Mutating a 63-residue minibinder against a PadR family regulator

The target is a PadR family transcriptional regulator from Methanobrevibacter.

Target sequence: MPEEKADKTIKYWGLLYEMIENFHKYGGLRIVILYELKDKPLNGVEISKQIEIHNKKLHEKKKQIYYTKHEKDLNDPFTRKVKSKPSPGSLYPKLKKMREEGLIVKLSNGKYQNTKLGNDKLHEVLETLQKKEVYFNENPLENTLADLDFAITKIENINEDELKNYEDDLLNLSKRLKKVAVNVYSQNIDEKK

Starting binder: SEEEEERIQIKLMFEYGKQLIDAALDGDEKKANRIVRAAVRELAQHSIWSAAEFLNFAEKVLQ

This is the structural model for those sequences.
């Protein structure tokens, strides 16, 4: 059904560009603001401070997990200075936009508060993050195979002229994977004996 | 830099997103799921926000 496929293509590319535009424009800050406002109203300075506190806590937790697995790697991604809080030039336009979208209101005392819509949006994203945790932890082997499949797909899309000088590298990688597969096959045969 | 970090995440979103769209249009559910898996894991190394955005996008595509 060529017309149906063309319609889906337009829809899917529209969704892709919307995702990229949302990330570029907001940097994911909208959801962070909703999270910081979940328990009580805060003004802009308080929101910024809470974001800084949580960003520092998250950085230290990721650092602990990373160093448990990668001892003595001084070139790791966690040696960089972490962006700890949004600038006023990014925070306050975001707060204005979120008010216009009905996600938050500004109270007479200058503090912001989540609306019902804002809380519903927050809960939707938190449920999505729970699904993300399953992707990370459920099957380490499937994660490895997914990474390999993606890398092979990227190579398949490279122009053959660019690949000419990498023949030995590609053959060596293929040989290594085949050796793993043969070892698994041999083990399966032995277990049946 | 922060600008470089953001550029890397946008590039990854675009690259993974293109492949997901192609897999979805081909009806290749297994490949689509592997792409989502790889994308979420790699983006999360940069920011859980970009990973969450990609997962939301992927759920809309694969519905």
């Amino acid at each position: 059904m060529p017309e149906e496929k063309a319609d889906k293509t337009i829809k899917y590319w529209g969704l892709l560009y919307e995702m990229i535009e949302n990330f570029h424009k907001y940097g994911g800050l909208r959801i962070v603001i909703l999270y910081e406002l979940k328990d009580k109203p805060l003004n802009g300075v308080e929101i910024s401070k809470q974001i800084e506190i949580h960003n520092k806590k998250l950085h230290e937790k990721k650092k602990q997990i990373y160093y448990t697995k990668h001892e003595k790697d001084l070139n790791d991604p966690f040696t960089r200075k972490v962006k700890s809080k949004p600038s006023p030039g990014s925070l306050y336009p975001k707060l204005k936009k979120m008010r216009e979208e009905g996600l938050i209101v500004k109270l007479s005392n200058g503090k912001y508060q989540n609306t019902k819509l804002g809380n519903d949006k927050l809960h939707e994203v938190l449920e999505t993050l729970q699904k993300k945790e399953v992707y990370f932890n459920e099957n380490p082997l499937e994660n490895t195979l997914a990474d390999l499949d993606f890398a092979i797909t990227k190579i398949e899309n490279i122009n053959e002229d660019e690949l000419k000088n990498y023949e030995d590298d590609l053959l060596n990688l293929s040989k290594r994977l085949k050796k793993v597969a043969v070892n698994v096959y041999s083990q399966n045969i032995d277990e049946k004996k | 830099s922060e600008e470089e970090e953001e550029r890397i995440q946008i590039k990854l979103m675009f690259e993974y997103g293109k492949q997901l769209i192609d897999a979805a249009l081909d009806g290749d559910e297994k490949k689509a799921n592997r792409i989502v898996r790889a994308a979420v894991r790699e983006l999360a190394q940069h920011s859980i926000w970009s990973a969450a955005e990609f997962l939301n996008f992927a759920e809309k595509v694969l519905q």

All structures and binding outcomes below come from computational prediction and were not measured.

1. A38Y/A44E/V61Y was predicted to be advantageous over the starting binder. In the binder's second helix, A38 had rested against target A146, whereas the much larger tyrosine reached target D147 and F150 and hydrogen bonded to K154. E44 exchanged alanine's contact with target F136 for a salt bridge to K132. In the third helix, Y61 still leaned on target Y12, without the backbone hydrogen bond seen with valine. The new polar pairings plausibly helped, but the individual contributions could not be separated. All three mutations were carried forward.

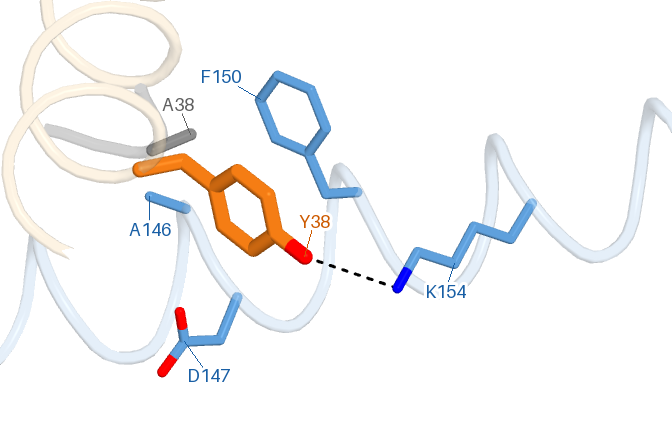
A38Y beside target A146, D147, F150 and K154, with the old side chain in gray, the new one in orange and target residues in blue. The close-ups each come from a single predicted structure, whose polar contacts are dashed; the text follows the consensus of the predictions, so the two can differ.

2. With E6M/F14Y/H46R, the modelled interaction got stronger than in the best design so far. In the binder's first helix, M6 kept the glutamate's contact with target F23 and added G28. A flexible, nonpolar side chain may suit an aromatic ring and exposed glycine backbone better than a charged one. Y14 stayed against target W13 and L16, trading Y17 for I20, and R46 only grazed target K62, where histidine had had no stable partner. This candidate became the new reference.

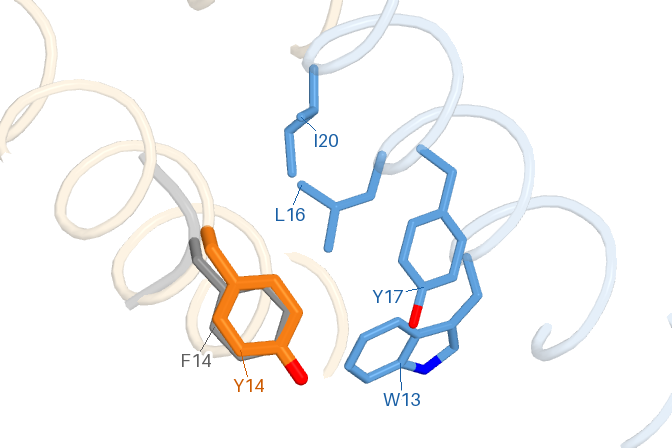
F14Y with target W13, L16, Y17 and I20.

3. R34M/A52P brought a large predicted loss, and no reliable bound arrangement emerged. Binder R34 had formed salt bridges with target E142 and D149, which methionine cannot do. A52 had sat against target T128 and L129 from the binder's third helix, where proline would remove a backbone hydrogen bond donor and could distort the helix. Either might have mattered, and both were dropped.

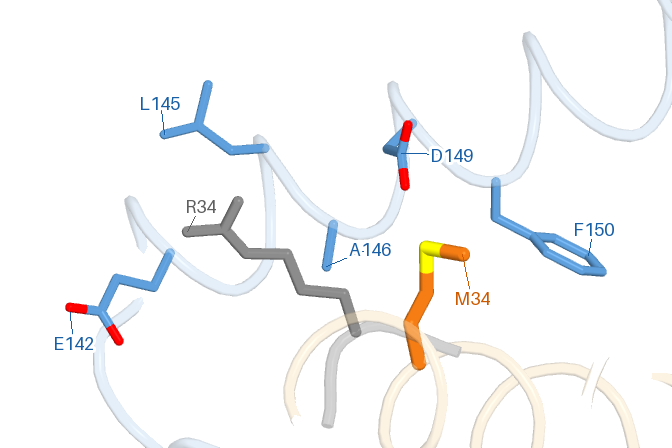
R34M with target E142, L145, A146, D149 and F150.

4. Y16F/F54I/L55P was predicted to be severely damaging, leaving the binder's placement uncertain. Previously, binder Y16 had touched target F150, F54 had covered target M19, and L55 had lain along target T128 and K132. Removing the tyrosine hydroxyl was a modest change beside replacing a ring with a branched side chain and putting proline in mid-helix. The proline was the natural suspect, though it was not tested alone. The best design so far stayed in place.

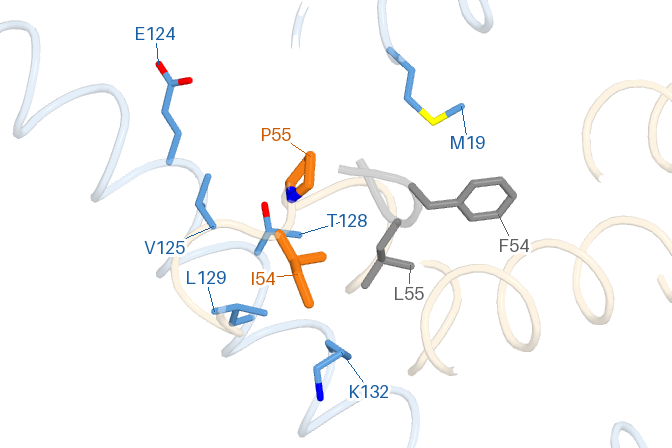
F54I/L55P laid onto the earlier design's pose, near target M19, T128, L129 and K132.

5. M13W/R37H/Q45H was predicted to diminish binding sharply, and gave no trustworthy complex. Binder M13 had fitted against target M19 and F23, where tryptophan may have been too bulky. R37 had hydrogen bonded to target N143 and the backbone of Y135 and N139, a spread that the shorter histidine would struggle to span. Q45 had made a backbone hydrogen bond with target K62. The blame could not be apportioned, and none of the mutations was kept.

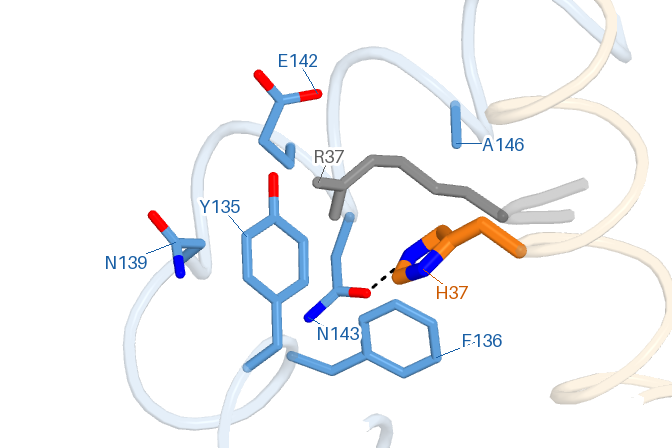
R37H with target Y135, F136, N139, E142 and N143.

6. Y38F/V40I/R46T was predicted to be strongly deleterious, again without a dependable docking arrangement. Phenylalanine at binder position 38 lacked the hydroxyl for hydrogen bonding to target K154. Isoleucine added bulk where V40 had met target K132 and F136, and threonine, a poorer helix former, replaced an arginine that only brushed target K62. These contacts did not readily explain so large a drop from fairly modest changes. The candidate was discarded.

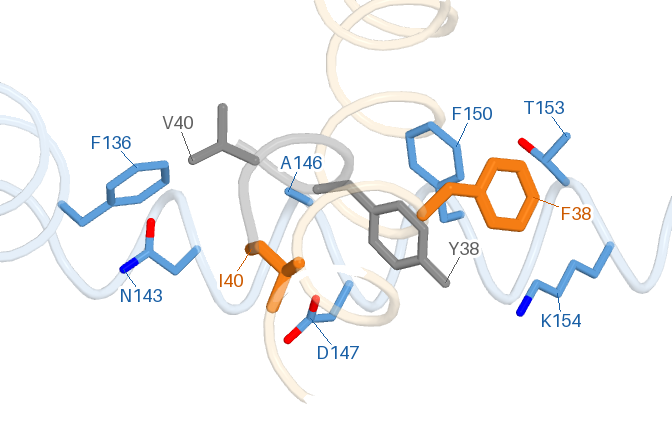
Y38F/V40I laid onto the earlier design's pose, near target F136, D147, F150 and K154.

7. E53F/L55Q gave a predicted gain. In the binder's third helix, E53 had made only glancing contact with target M19 and N22. Phenylalanine settled against both and extended to target F23, G27 and V125, suggesting that this largely nonpolar patch had room for a ring and little use for a carboxylate. Q55 kept the leucine's contact with target T128 but not K132. Elsewhere, binder M6 picked up target H24, while R34 lost its salt bridge to target E142. F53 looked the likelier contributor, although the two came together, and both were carried forward.

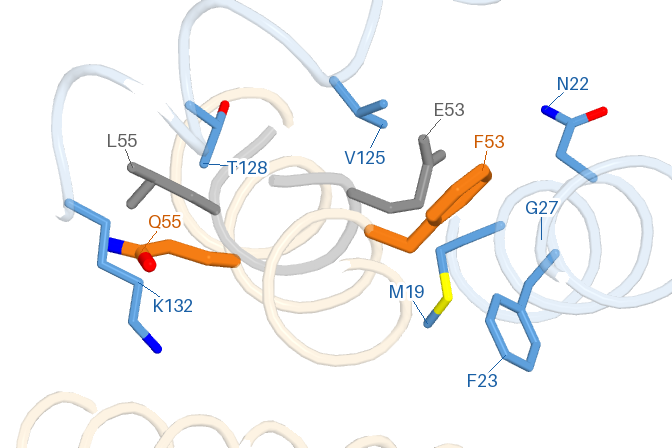
E53F/L55Q with target M19, N22, F23, G27, V125 and T128.

8. For M13P/F57Q, the modelled interaction got far weaker and no convincing complex was found. Binder F57 had covered target L15, L16 and M19, a greasy surface that a polar glutamine would match poorly. Proline replaced the methionine lying against target M19 and F23, and could also have strained the binder's first helix. Both mutations thus disturbed the packing around target M19, and neither was retained.

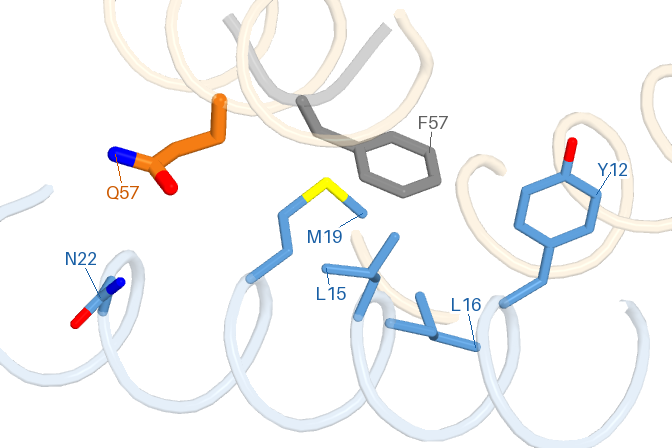
F57Q with target Y12, L15, L16, M19 and N22.

9. Q9E/Y61V was predicted to be beneficial. Binder E9 touched target F23 just as glutamine had. Y61 had by then shifted onto target L15, and restoring valine returned that position to target Y12. Near the binder's N terminus, the unchanged E2 gained a salt bridge with target K94, along with packing and a hydrogen bond to the backbone of L29. That anchoring may account for the gain better than the mutated side chains' own contacts. The reversal also cautioned against crediting V61Y for candidate 1. This became the best design so far.

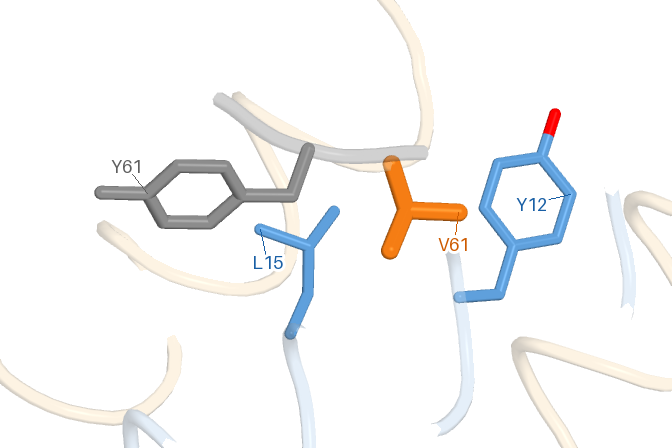
Y61V with target Y12 and L15.

10. M13P/E44Q produced a predicted loss. Binder P13 still touched target M19 and F23, while Q44 had no stable partner, where glutamate had skimmed target K62, K132 and F136. Binder E2 let go of target L29, and N56 lost its hydrogen bond to the backbone of target E124. Proline may have altered how the first helix sat. Since a bound arrangement survived with P13 here, F57Q became the stronger suspect in candidate 8, though the backgrounds differed. Neither mutation was adopted.

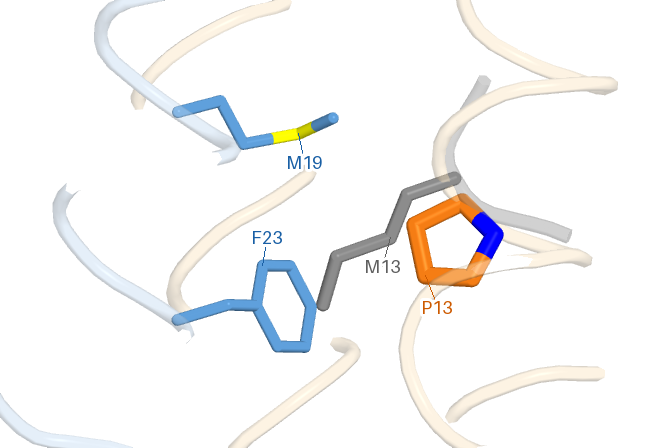
M13P with target M19 and F23.

11. K18R/R34V/V61I was predicted to be neutral. Binder R18 lay against target W13 as lysine had, and I61 kept target Y12 while adding L15, so both swaps preserved the local chemistry. R34 had already lost its steady target contacts, and valine made none either, suggesting that the earlier salt bridges were dispensable by this stage. The best design so far was unchanged.

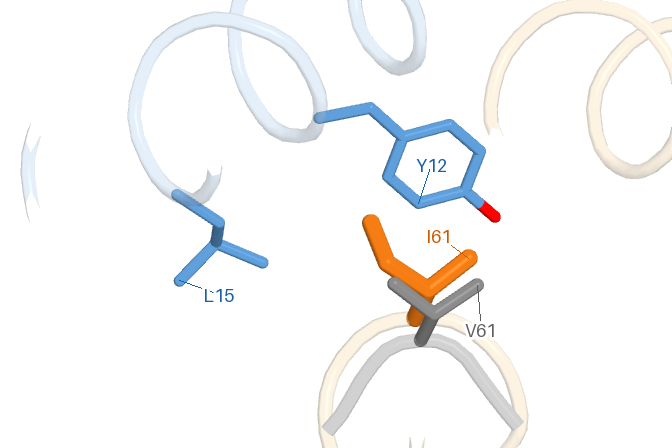
V61I with target Y12 and L15.

12. I48L/A51Y was predicted to diminish binding. In the binder's third helix, L48 kept the isoleucine's contact with target L58 but lost L129. Y51 reached target L129 and K132, where alanine had had no lasting contact. However, binder N56 lost its hydrogen bonds to target T128 and the E124 backbone, and W49 slid from target L122 to L126. The added bulk or altered branching may have nudged the helix, costing more than the new packing repaid. The pair was rejected.

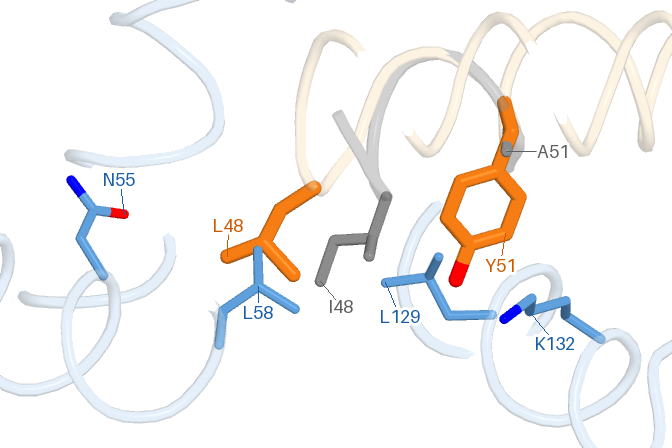
I48L/A51Y with target L58, L129 and K132.

13. E9Q/I35V/F53Q led to a large predicted loss. Binder F53 had been nestled among target N22, F23, Y26, G27 and V125, whereas glutamine merely grazed M19. Q9 kept the contact with target F23, and binder position 35 had no stable target partner with either residue. New salt bridges from binder K31 to target D149 and from R34 to target E142 did not compensate. Removing the ring was the most plausible cause, although E9Q also undid part of an earlier gain. Nothing was carried forward.

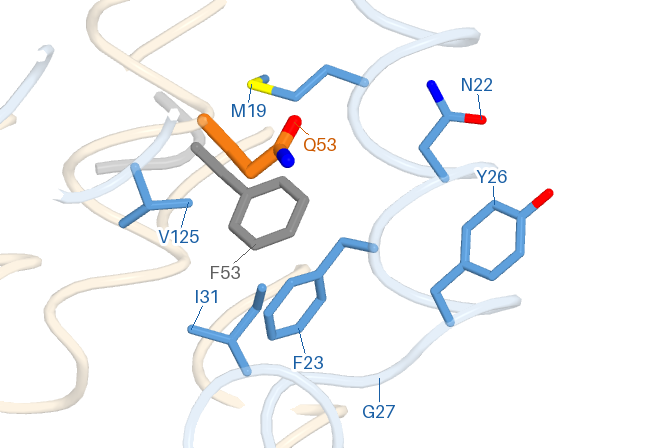
F53Q with target M19, N22, F23, Y26, G27 and V125.

14. M6E/R34K/S50G was predicted to be damaging. Binder E6 still touched target F23 and G28 and hydrogen bonded to the L29 backbone, but gave up methionine's contacts with H24 and G27. Meanwhile, binder E2 lost its hold on target L29 and K94, perhaps displaced by the nearby glutamate. G50 retained little of serine's contact with target F23 and may have loosened the helix. K34 only brushed target D149, where arginine had had no steady contact. The candidate was set aside.

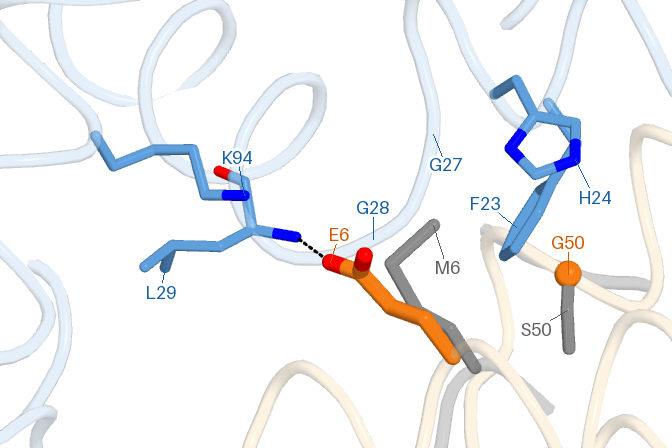
M6E/S50G with target F23, H24, G27, G28, L29 and K94.

15. With E2Q/A52H/K60E, the modelled interaction got much weaker. Binder Q2 touched target L29, P86 and S90, but lacked the glutamate's salt bridge to K94 and hydrogen bond to the L29 backbone. H52 and E60 kept their predecessors' contacts with target L129 and L15, respectively. Binder M6 came away from target G27 and G28, and I48 from target L129. A lost N-terminal anchor could explain this, as could crowding at position 52 or the charge reversal at 60. All three were dropped.

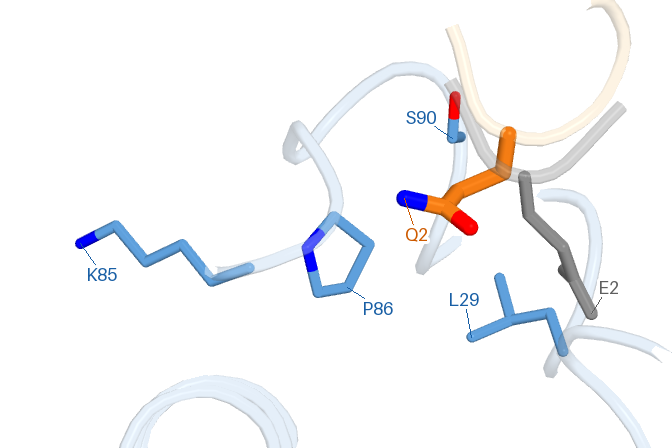
E2Q with the old binder laid onto the new pose, near target L29, K85, P86 and S90.

16. A51F/F53M was predicted to be highly deleterious. Like the alanine before it, binder F51 found no steady partner. M53 touched target M19 and F23 but no longer reached N22, Y26, G27 or V125. Together with candidate 13, this suggested that position 53 benefited from a broad ring, and that hydrophobicity alone was insufficient. A51F could also have contributed, since the other large residue tried there appeared in a predicted loss too. The best design so far stood.

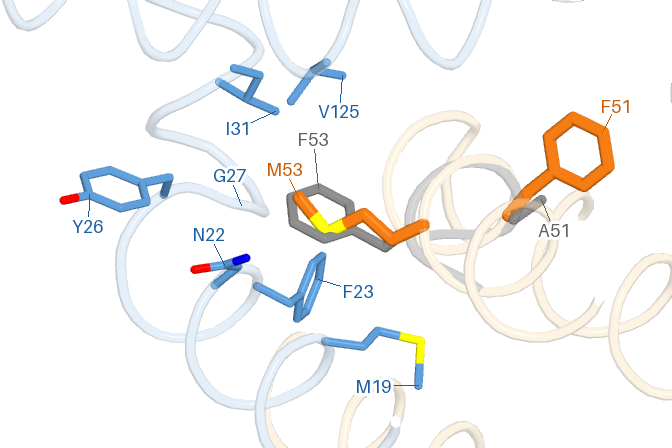
F53M/A51F with target M19, N22, F23, Y26, G27 and V125.

17. I10T/R41E was predicted to be tolerated, with no clear change. Binder T10 replaced isoleucine's packing against target F23 with a hydrogen bond to H24. E41 lost the arginine's salt bridge to target D147 and found no replacement. Either that bridge mattered little, as is common for exposed charge pairs, or the threonine offset its loss. The mutations were not kept.

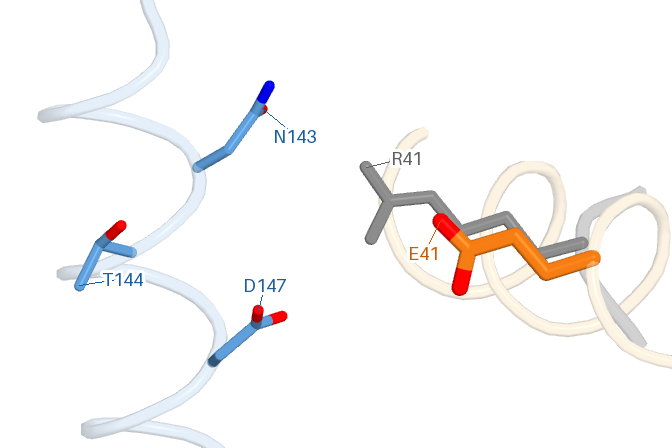
R41E with target N143, T144 and D147.

The best design overall was candidate 9, which carried E6M/Q9E/F14Y/A38Y/A44E/H46R/E53F/L55Q. It had a confidently modelled interface and a large predicted gain over the starting binder.

Final binder: SEEEEMRIEIKLMYEYGKQLIDAALDGDEKKANRIVRYAVRELEQRSIWSAAFFQNFAEKVLQ

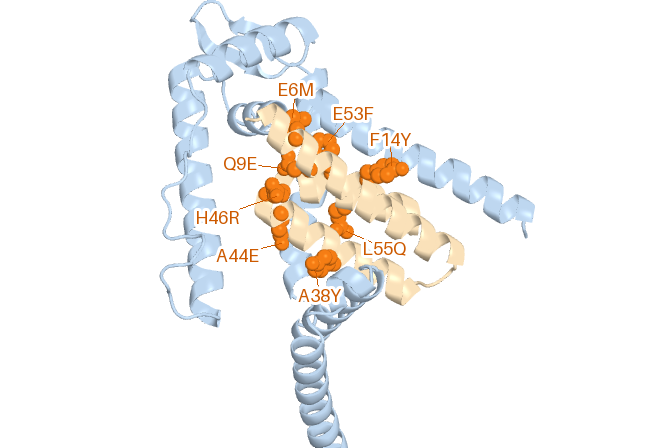
The final complex, with the target in pale blue, the binder in pale orange and side chains that differ from the start as orange spheres.

For this target, the predictions favored broad nonpolar coverage from the binder's first and third helices. The best support was for phenylalanine at binder position 53, against target N22, F23, Y26, G27 and V125. Nearby, binder M6 and M13 flanked target F23, while F54 and F57 covered target M19, with F57 extending to L15 and L16. Binder Y14, I21, L25 and V61 lined the surface around target Y12, W13 and L16, and I48, W49 and A52 met the region around target L129. Several of these, including I21, L25 and W49, were never varied, so their importance rested on contacts alone.

The favored polar anchors were binder E2, paired with target K94 and the L29 backbone, and binder N56, hydrogen bonded to target T128 and the E124 backbone. In the second helix, the predictions favored keeping Y38 beside target F150 and K154, while the arginines at binder positions 34 and 41 appeared replaceable late on. They disfavored prolines within the helices, polar or slimmer replacements for the binder's F53, a polar residue at 57, and added bulk at 51 or 52. Since every candidate combined mutations, each of these preferences remains an inference.